# Editing a minibinder against a SnoaL-like polyketide cyclase

The target is a SnoaL-like polyketide cyclase from Chitinophaga.

Target sequence: MKPIYMLLLVLHTAGLTHAQTIKKGTMEKNKEVVRKLYEEALNKRHLHLLQDLVSPEYTAIQGVKGPAGFETTLNGILKGFADAHWDVQEYIAEGDKVMVRWKFQGTHTGQFAAYAPTGKAVNNDGLGIYQLKDGKVVTTQVYTDRLSFLQQLGILPKEI

Starting binder, 63 residues: MSLLERAVERFQEENERRVLRQGPSAPVLLIVMRPLNPPDGSQRPYPTPEELREMVRKAREAV

Structure prediction before any mutation:
Amino acid sequence: MKPIYMLLLVLHTAGLTHAQTIKKGTMEKNKEVVRKLYEEALNKRHLHLLQDLVSPEYTAIQGVKGPAGFETTLNGILKGFADAHWDVQEYIAEGDKVMVRWKFQGTHTGQFAAYAPTGKAVNNDGLGIYQLKDGKVVTTQVYTDRLSFLQQLGILPKEI
Amino acid sequence: MSLLERAVERFQEENERRVLRQGPSAPVLLIVMRPLNPPDGSQRPYPTPEELREMVRKAREAV
């Protein structure tokens, strides 16, 4: 390889290595945001953190924007399950996204959606995929085992 | 397949073991684990008990 081509290759390779380091640092920071969301804001009820962790661009169920929208969804859960706890099993960061997998634990002591309190305890599997921009949550995709949830609450039979 | 897609697949496979114990209705569990907050900001409510029964019935008929 001629010296000029060797120099151009080295400079190009150095640029890619720097970009890869920045992307890895961003993924670790994004994972820390989601960790704080679950382990501090949600589990410890440090809800003031939502202003720092959730983007104004975030749109919750029912169309409420920003951290207030996120808190509205959370308050609906806490009304039904005042002792709610997200037992986090795994975090995976990739690109601008973080996956969190949990076991949700709670006792159904209050109104939750259309369901009057049953007094029953649940342990329910869940997975969330969080997209972040500038270190703040902008979108979520949440998967839950809703059939098992309703069966544990006695709303649906064990065999259906 | 991306890391996140593999993680979702593993999660679904772990829950499919429970569904397999309930019979050939494996698609039923996958249906109830769909995203509730899609990226486009649209809202989808949780399935009602009646909708879940219908999803189970349809999945079993497809087998």
């Amino acid at each position: 390889m001629k010296p000029i081509y060797m120099l151009l290759l080295v400079l190009h390779t150095a640029g890619l290595t720097h970009a890869q380091t920045i992307k890895k640092g961003t993924m670790e920071k994004n994972k820390e945001v989601v960790r704080k969301l679950y382990e501090e804001a949600l589990n410890k009820r440090h809800l003031h953190l939502l202003q720092d962790l959730v983007s104004p661009e975030y749109t919750a169920i029912q169309g409420v924007k920003g951290p207030a929208g996120f808190e509205t969804t959370l308050n609906g859960i806490l009304k039904g399950f005042a002792d709610a706890h997200w037992d986090v099993q795994e975090y995976i960061a990739e690109g601008d996204k973080v996956m969190v997998r949990w076991k949700f634990q709670g006792t159904h002591t209050g109104q939750f959606a259309a369901y009057a309190p049953t007094g029953k305890a649940v342990n329910n599997d869940g997975l969330g995929i969080y997209q972040l921009k500038d270190g703040k949550v902008v979108t979520t995709q949440v998967y839950t085992d809703r059939l098992s949830f309703l069966q544990q609450l006695g709303i649906l039979p064990k065999e259906i | 397949m991306s890391l996140l897609e593999r993680a979702v697949e593993r999660f679904q496979e772990e829950n499919e073991r429970r569904v397999l114990r309930q019979g050939p209705s494996a698609p039923v569990l996958l249906i109830v684990m769909r995203p509730l907050n899609p990226p486009d900001g649209s809202q989808r409510p949780y399935p009602t008990p009646e909708e879940l029964r219908e999803m189970v019935r349809k999945a079993r008929e497809a087998v």

All structures and effects on binding here are computed predictions, and none has been measured.

Trial 1. Of the starting design and a variant carrying F11D, R18Y and L52F, the better predicted binder is the starting design, by far. In it, the binder's Phe11 lies against the target's Arg101, Asp125, Gly126 and Leu127, Arg18 forms a salt bridge with target Asp145, and Leu52 touches target Arg146, Leu150 and Leu156. The variant cannot be placed reliably. An aspartate beside Asp125 could be repelled, but any of the three edits may be responsible.

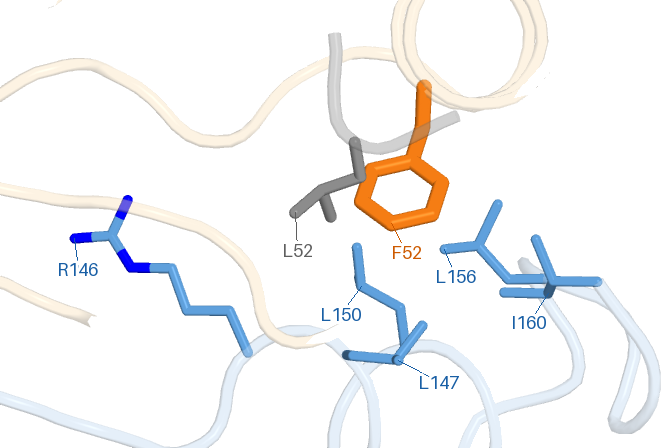
L52F near target Arg146, Leu150 and Leu156, with the old side chain gray, the new one orange and target residues blue. These views use one predicted model apiece and draw its polar contacts as dashes; some don't hold up in repeat predictions, and the text doesn't count them.

Trial 2. Relative to the starting design, Q43I, Y46H and R53K make an equivalent predicted binder, and are not kept. Binder Ile43 still touches target Ile61 but cannot make glutamine's hydrogen bonds to the backbone of Ala60 and Ile61. His46 keeps its contact with target Arg146 and adds Thr144, while Lys53 touches target Leu156 as arginine did. Small gains and losses may cancel.

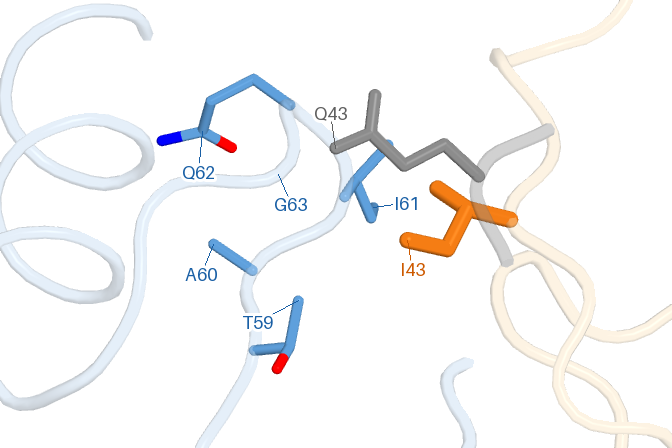
Q43I beside target Ala60, Ile61 and Gln62.

Trial 3. Think of L3G, R10Q and R18V as a predicted downgrade to binding. The edits remove binder Leu3's contact with target Ile92 and the charges that pair Arg10 with target Glu90 and Arg18 with target Asp145. Glycine also tends to loosen a helix. With no trustworthy pose for the variant, these costs cannot be separated, and the starting design stays.

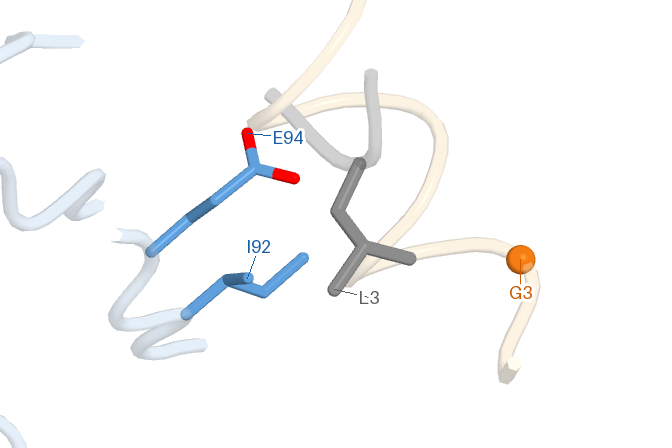
L3G near target Ile92 and Glu94, with the variant laid onto the earlier design's pose.

Trial 4. Carrying R60K, the modelled complex appears far more stable, and this variant becomes the best design so far. Binder Arg60, in the third helix, made a hydrogen bond to the backbone of target Ile160, whereas lysine only grazes that residue, so the local contacts do not explain the gain. The pose shifts, however. Binder Leu4 reaches target Ile129, Phe11 trades target Arg101 for Thr144, and Gln22 forms a hydrogen bond with target Gln151, while Arg10 loses its salt bridge. The benefit probably comes from this new seating.

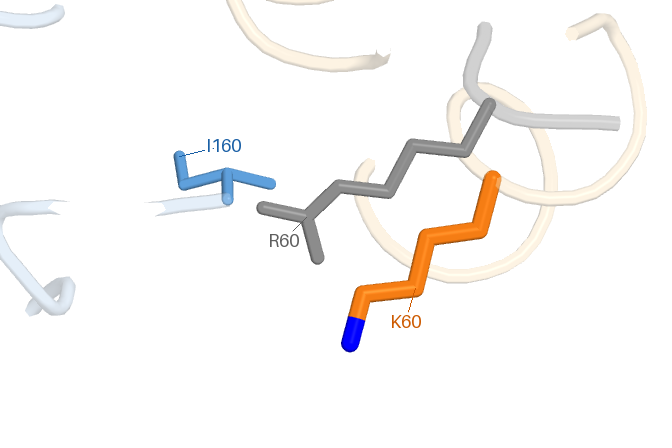
R60K beside target Ile160, with the old binder laid onto the new pose.

Trial 5. With F11I, V19F and T48W, the binder is expected to bind much less avidly, so all three are dropped. Binder Phe11, in the first helix, covers target Asp125, Gly126, Leu127, Tyr143 and Thr144, while Val19 and Thr48 only brush target Leu147 and Ala114, respectively. The variant's placement is uncertain. Isoleucine may be too short to span the phenylalanine's patch, or the new rings may not fit.

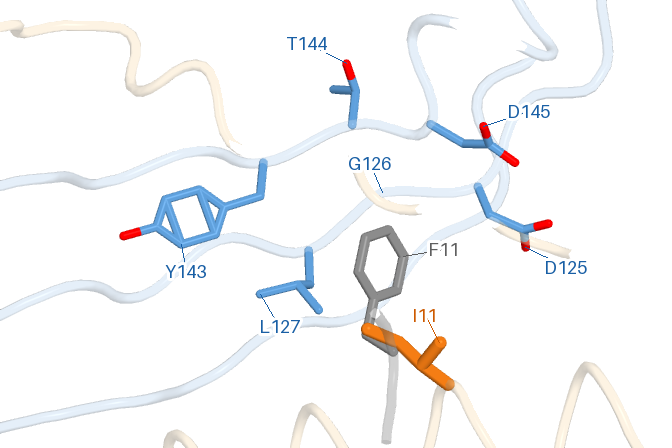
F11I among target Asp125, Leu127, Tyr143 and Thr144.

Trial 6. Together, Y46W, P47T and L52N are predicted to weaken binding greatly, and are set aside. In the binder's long loop, Tyr46 nestles among target Phe112, Tyr115, Arg146 and Phe149, and Pro47's backbone makes a hydrogen bond to Tyr115. Binder Leu52 rests on target Tyr115 and Leu150. No dependable pose emerges, though losing proline's rigidity or putting polar asparagine on a greasy surface could each be costly.

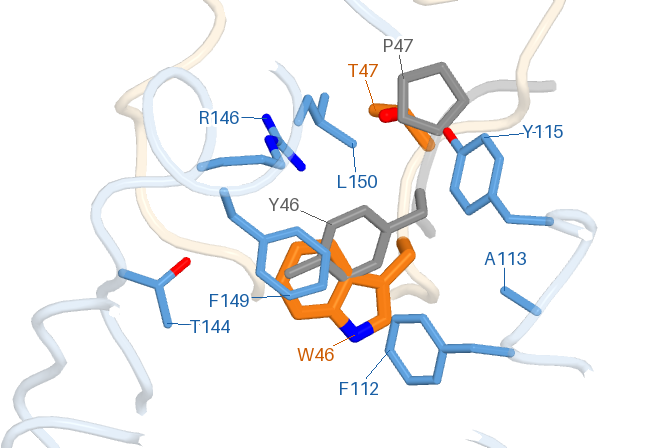
Y46W and P47T near target Phe112, Tyr115, Arg146 and Phe149.

Trial 7. Between the best design so far and the F11A variant, the prediction strongly favors the former. Alanine's methyl group hardly reaches target Leu127 and leaves the rest of the phenylalanine's patch uncovered. Binder Leu4, Asn15 and Leu30 also lose contacts with target Ile129, Asp145 and Leu147, respectively. Because this edit comes alone, it is good evidence that position 11 needs a side chain with reach, perhaps to steady its neighbors too.

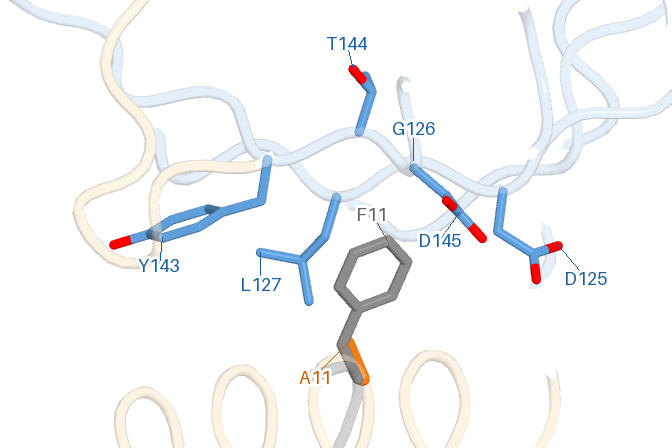
F11A facing target Asp125, Leu127 and Tyr143.

Trial 8. Relative to the best design so far, F11Y, N37W and P49I make a much poorer predicted binder, and are discarded. Binder Asn37 and Pro49 had only glancing contacts, with target Val142 and Ala114 respectively, and the variant has no well-defined pose. Tyrosine adds just a hydroxyl to Phe11, but that group needs room and a partner. Crowding by tryptophan or the loss of proline at the start of the third helix could equally be the cause.

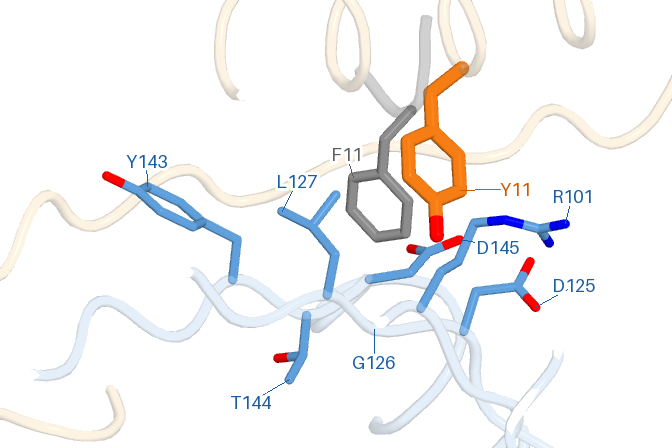
F11Y near target Arg101, Asp125, Leu127 and Tyr143.

Trial 9. Count S2A and L30H as a downgrade to predicted binding; neither is kept. Binder Ser2 makes a hydrogen bond to target Glu94, which alanine, lacking a hydroxyl, scarcely touches. In the second helix, binder Leu30 leans on target Leu147, and the more polar histidine nearly loses that contact. Either loss could account for the result.

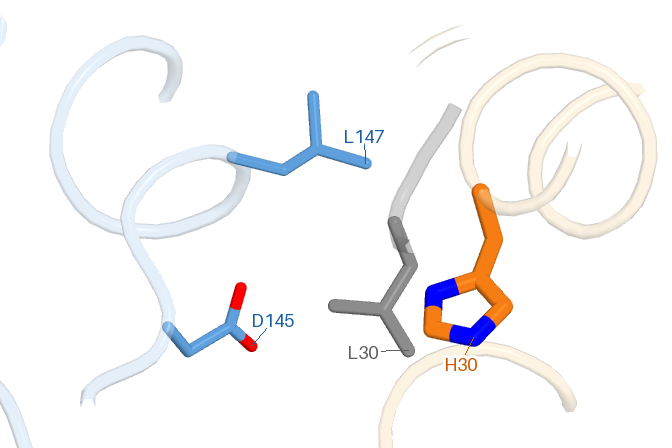
L30H beside target Asp145 and Leu147.

Trial 10. Carrying L3I and P47D, the computed complex appears far less stable, so the best design so far stands. Binder Ile3 keeps its backbone hydrogen bond to target Glu94 but slips off Ile92. Asp47 gains a salt bridge with target Arg146 in place of proline's backbone bond to Tyr115. The pose shifts, pulling binder Phe11 off target Tyr143 and Thr144, and Leu4 off Ile129. A new salt bridge apparently cannot make up for the disturbed packing.

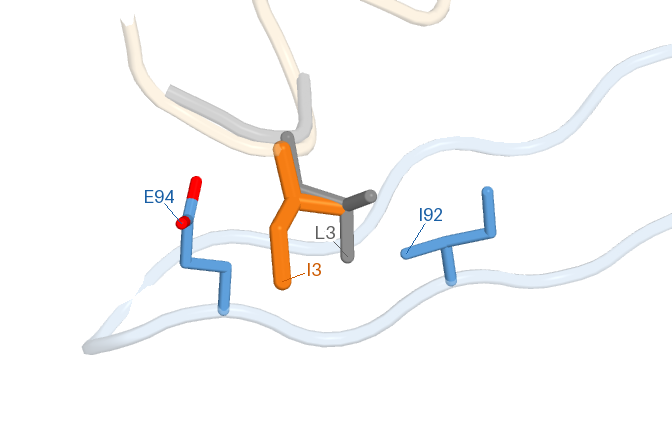
L3I next to target Ile92 and Glu94.

Trial 11. With L4I and M33R, the binder is predicted to bind more avidly, and both edits enter the best design so far. Binder Ile4 retains leucine's contacts with target Ile92, Glu94, Lys97 and Ile129, and adds Met99. Arg33 touches only target Leu147, where methionine also met Arg146, Leu150 and Leu156. Elsewhere, binder Gln12 gains target Tyr143, and Val8 moves from target Ile129 to Leu127. A snugger first helix is a plausible explanation, but neither edit is tested alone.

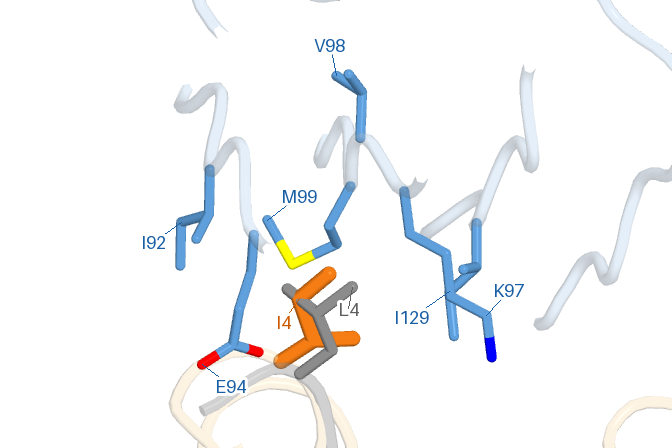
L4I among target Ile92, Glu94, Lys97, Met99 and Ile129.

Trial 12. Q43E sharply weakens predicted binding and is dropped. In the current pose, binder Gln43 touches target Ile61 and Val142 and makes hydrogen bonds to Arg146 and the Val142 backbone. Glutamate keeps only a faint contact with Ile61. Although similar in shape, it cannot donate a hydrogen bond, and its charge is costly to bury. That may explain why it fares badly when uncharged isoleucine was tolerated in trial 2, albeit in the earlier pose and alongside other edits.

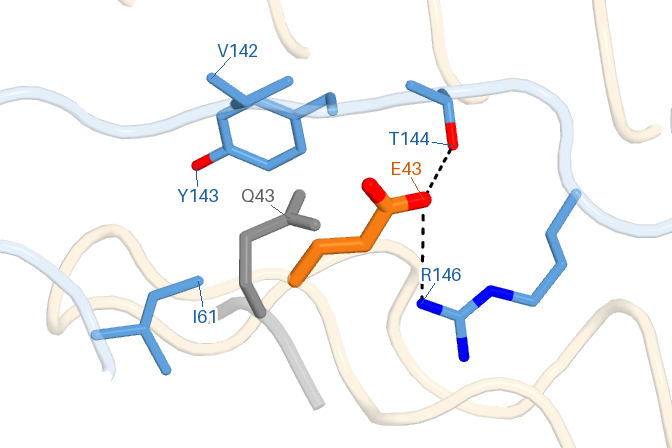
Q43E near target Ile61, Val142 and Arg146.

Trial 13. Of the best design so far and the L29M variant, neither is the better predicted binder, so leucine stays. At binder position 29, in the second helix, both side chains contact target Leu147 and Ile160. This spot seems content with either of these similarly sized hydrophobic residues.

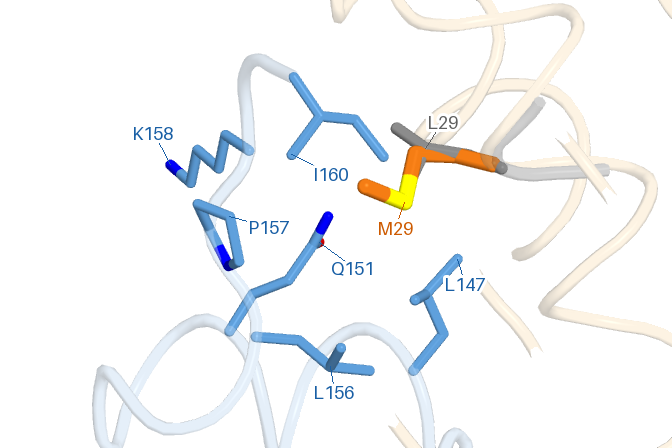
L29M near target Leu147 and Ile160.

Trial 14. Relative to the best design so far, S2N, Q22H and N37R yield a far poorer binder in the prediction, and none is retained. Each edit costs a hydrogen bond to the target: binder Ser2's to Glu94, Gln22's to Gln151, and Asn37's to the Arg146 backbone. Asn2 still touches Glu94, but His22 only skims target Lys158 and Glu159, and Arg37 only skims target Gln141. The replacements are all polar, which suggests that length and geometry matter as well as polarity.

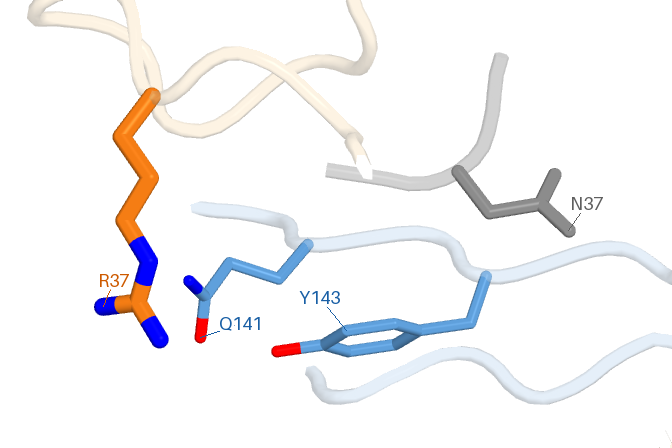
N37R near target Gln141 and Tyr143, with the old binder laid onto the new pose.

Trial 15. Think of V8I, F11K and Y46W as a predicted upgrade to binding; all three join the best design so far. Binder Ile8 keeps target Tyr143 and trades Leu127 for Ile129. Lys11 covers most of the phenylalanine's patch and adds a hydrogen bond to the target's Asp125 backbone, so a long chain with a polar tip can apparently replace the ring. Trp46 meets the same target residues as tyrosine: Phe112, Ala113, Tyr115, Arg146, Phe149 and Leu150. Binder Asn15 also gains a hydrogen bond to the target's Thr144 backbone. No single edit can take the credit, but Y46W now looks an unlikely sole cause of the loss in trial 6.

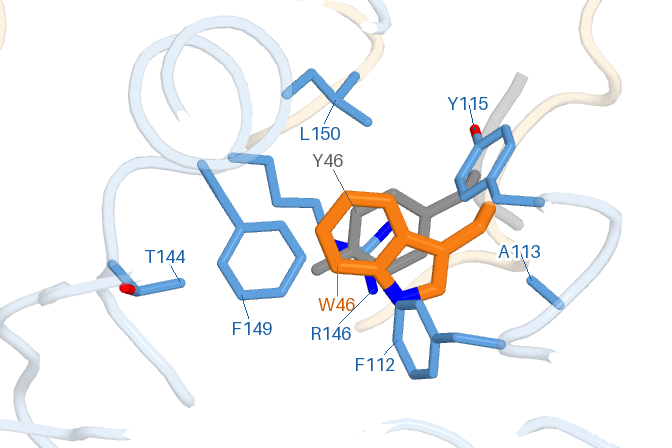
Y46W among target Phe112, Tyr115, Arg146, Phe149 and Leu150.

Trial 16. Carrying A7L and K11I, the complex is predicted to be much less stable, and both edits are rejected. The variant cannot be positioned with confidence. Binder Ala7 sits against target Met99, where leucine may be too large, and isoleucine cannot make Lys11's side-chain hydrogen bond. Ile11 also featured in trial 5, which casts suspicion on it without isolating it.

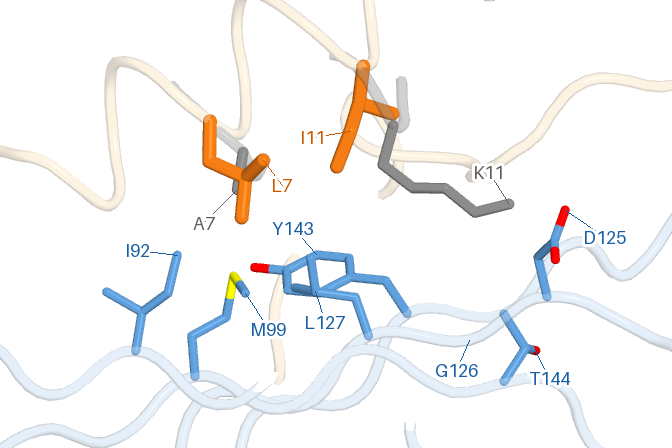
K11I and A7L near target Met99, Asp125, Leu127 and Tyr143.

Trial 17. With L3I and I8F, the binder is expected to hold the target far less avidly, so the best design so far is unchanged. Binder Ile3 keeps target Ile92 and its backbone bond to Glu94, while Phe8 stays on target Tyr143 but moves from Ile129 to Leu127. The pose shifts, and binder Lys11 and Asn15 lose their hydrogen bonds to the target backbone. The ring may pry the first helix out of place, although L3I also accompanied a shift and a large loss in trial 10.

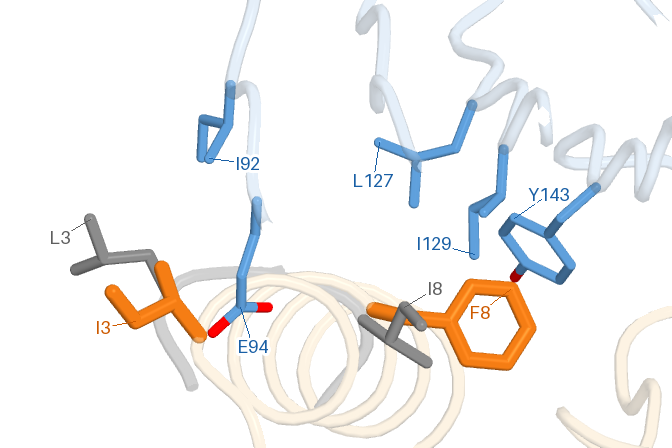
I8F and L3I near target Ile92, Glu94, Leu127, Ile129 and Tyr143.

Trial 18. R18Y leaves predicted binding essentially unchanged and is not adopted. The binder gives up Arg18's salt bridge with target Asp145, but tyrosine lies against target Leu147 and Ser148 and makes a hydrogen bond to Gln151. The exchange seems even, hinting that the other edits drove the loss in trial 1.

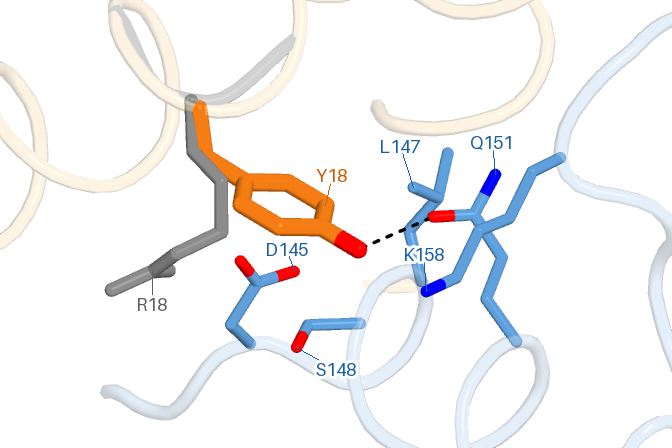
R18Y near target Asp145, Leu147, Ser148 and Gln151.

Trial 19. Between the best design so far and a variant with W46I, T48S and L52M, the former is by far the better predicted binder. No credible pose is found for the variant. Isoleucine probably cannot fill the broad, partly aromatic site that binder Trp46 occupies. Binder Thr48's contact with target Ala114 and Leu52's with target Leu150 and Leu156 may suffer too.

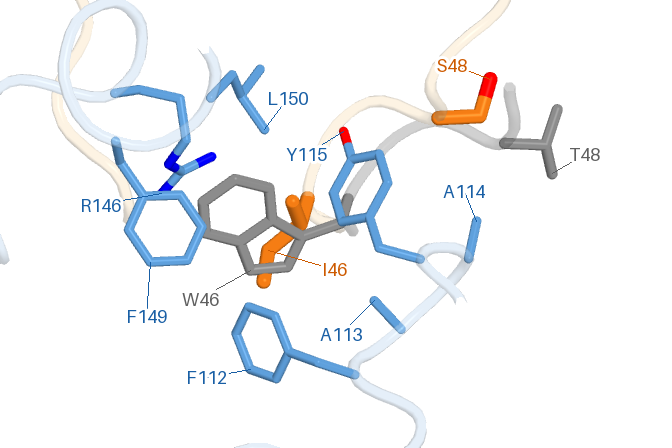
W46I and T48S near target Phe112, Ala114, Tyr115 and Phe149.

The overall best design comes from trial 15 and carries L4I, V8I, F11K, M33R, Y46W and R60K. It is predicted to bind far better than the starting design, with a confidently modelled interface.

Final sequence: MSLIERAIERKQEENERRVLRQGPSAPVLLIVRRPLNPPDGSQRPWPTPEELREMVRKAKEAV

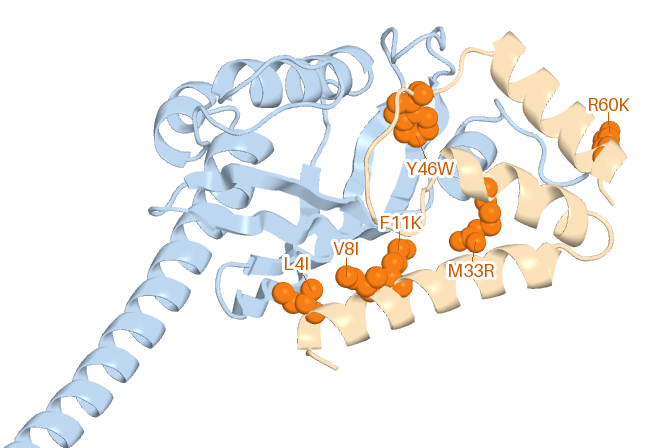
The final complex, with the target pale blue, the binder pale orange and side chains that differ from the start shown as orange spheres.

The predictions favor a binder whose first helix fits closely against the target's strands. That means serine at position 2 to bond with target Glu94, leucine at 3 against Ile92, isoleucines at 4 and 8 around Ile129, and probably a small residue at 7 against Met99. Position 11 needs to reach across target Asp125, Leu127 and Tyr143, as phenylalanine and lysine do. Position 18 accepts arginine or tyrosine.

Further along, the favored binder offers hydrophobic side chains at 29 and 52 to target Leu147, Leu150, Leu156 and Ile160, and a large aromatic at 46 to the site around target Phe112, Tyr115 and Phe149. It keeps the neutral amides of Asn15, Gln22, Asn37 and Gln43, with Pro47 in the loop. Lysine is preferred to arginine at 60, apparently for the pose it allows.

The clearest things to avoid are alanine at 11 and glutamate at 43, each a large predicted loss on its own. Isoleucine at 3 or 11 and replacements for Leu52 also accompany large predicted losses, but only in combination with other edits, so that warning is less certain.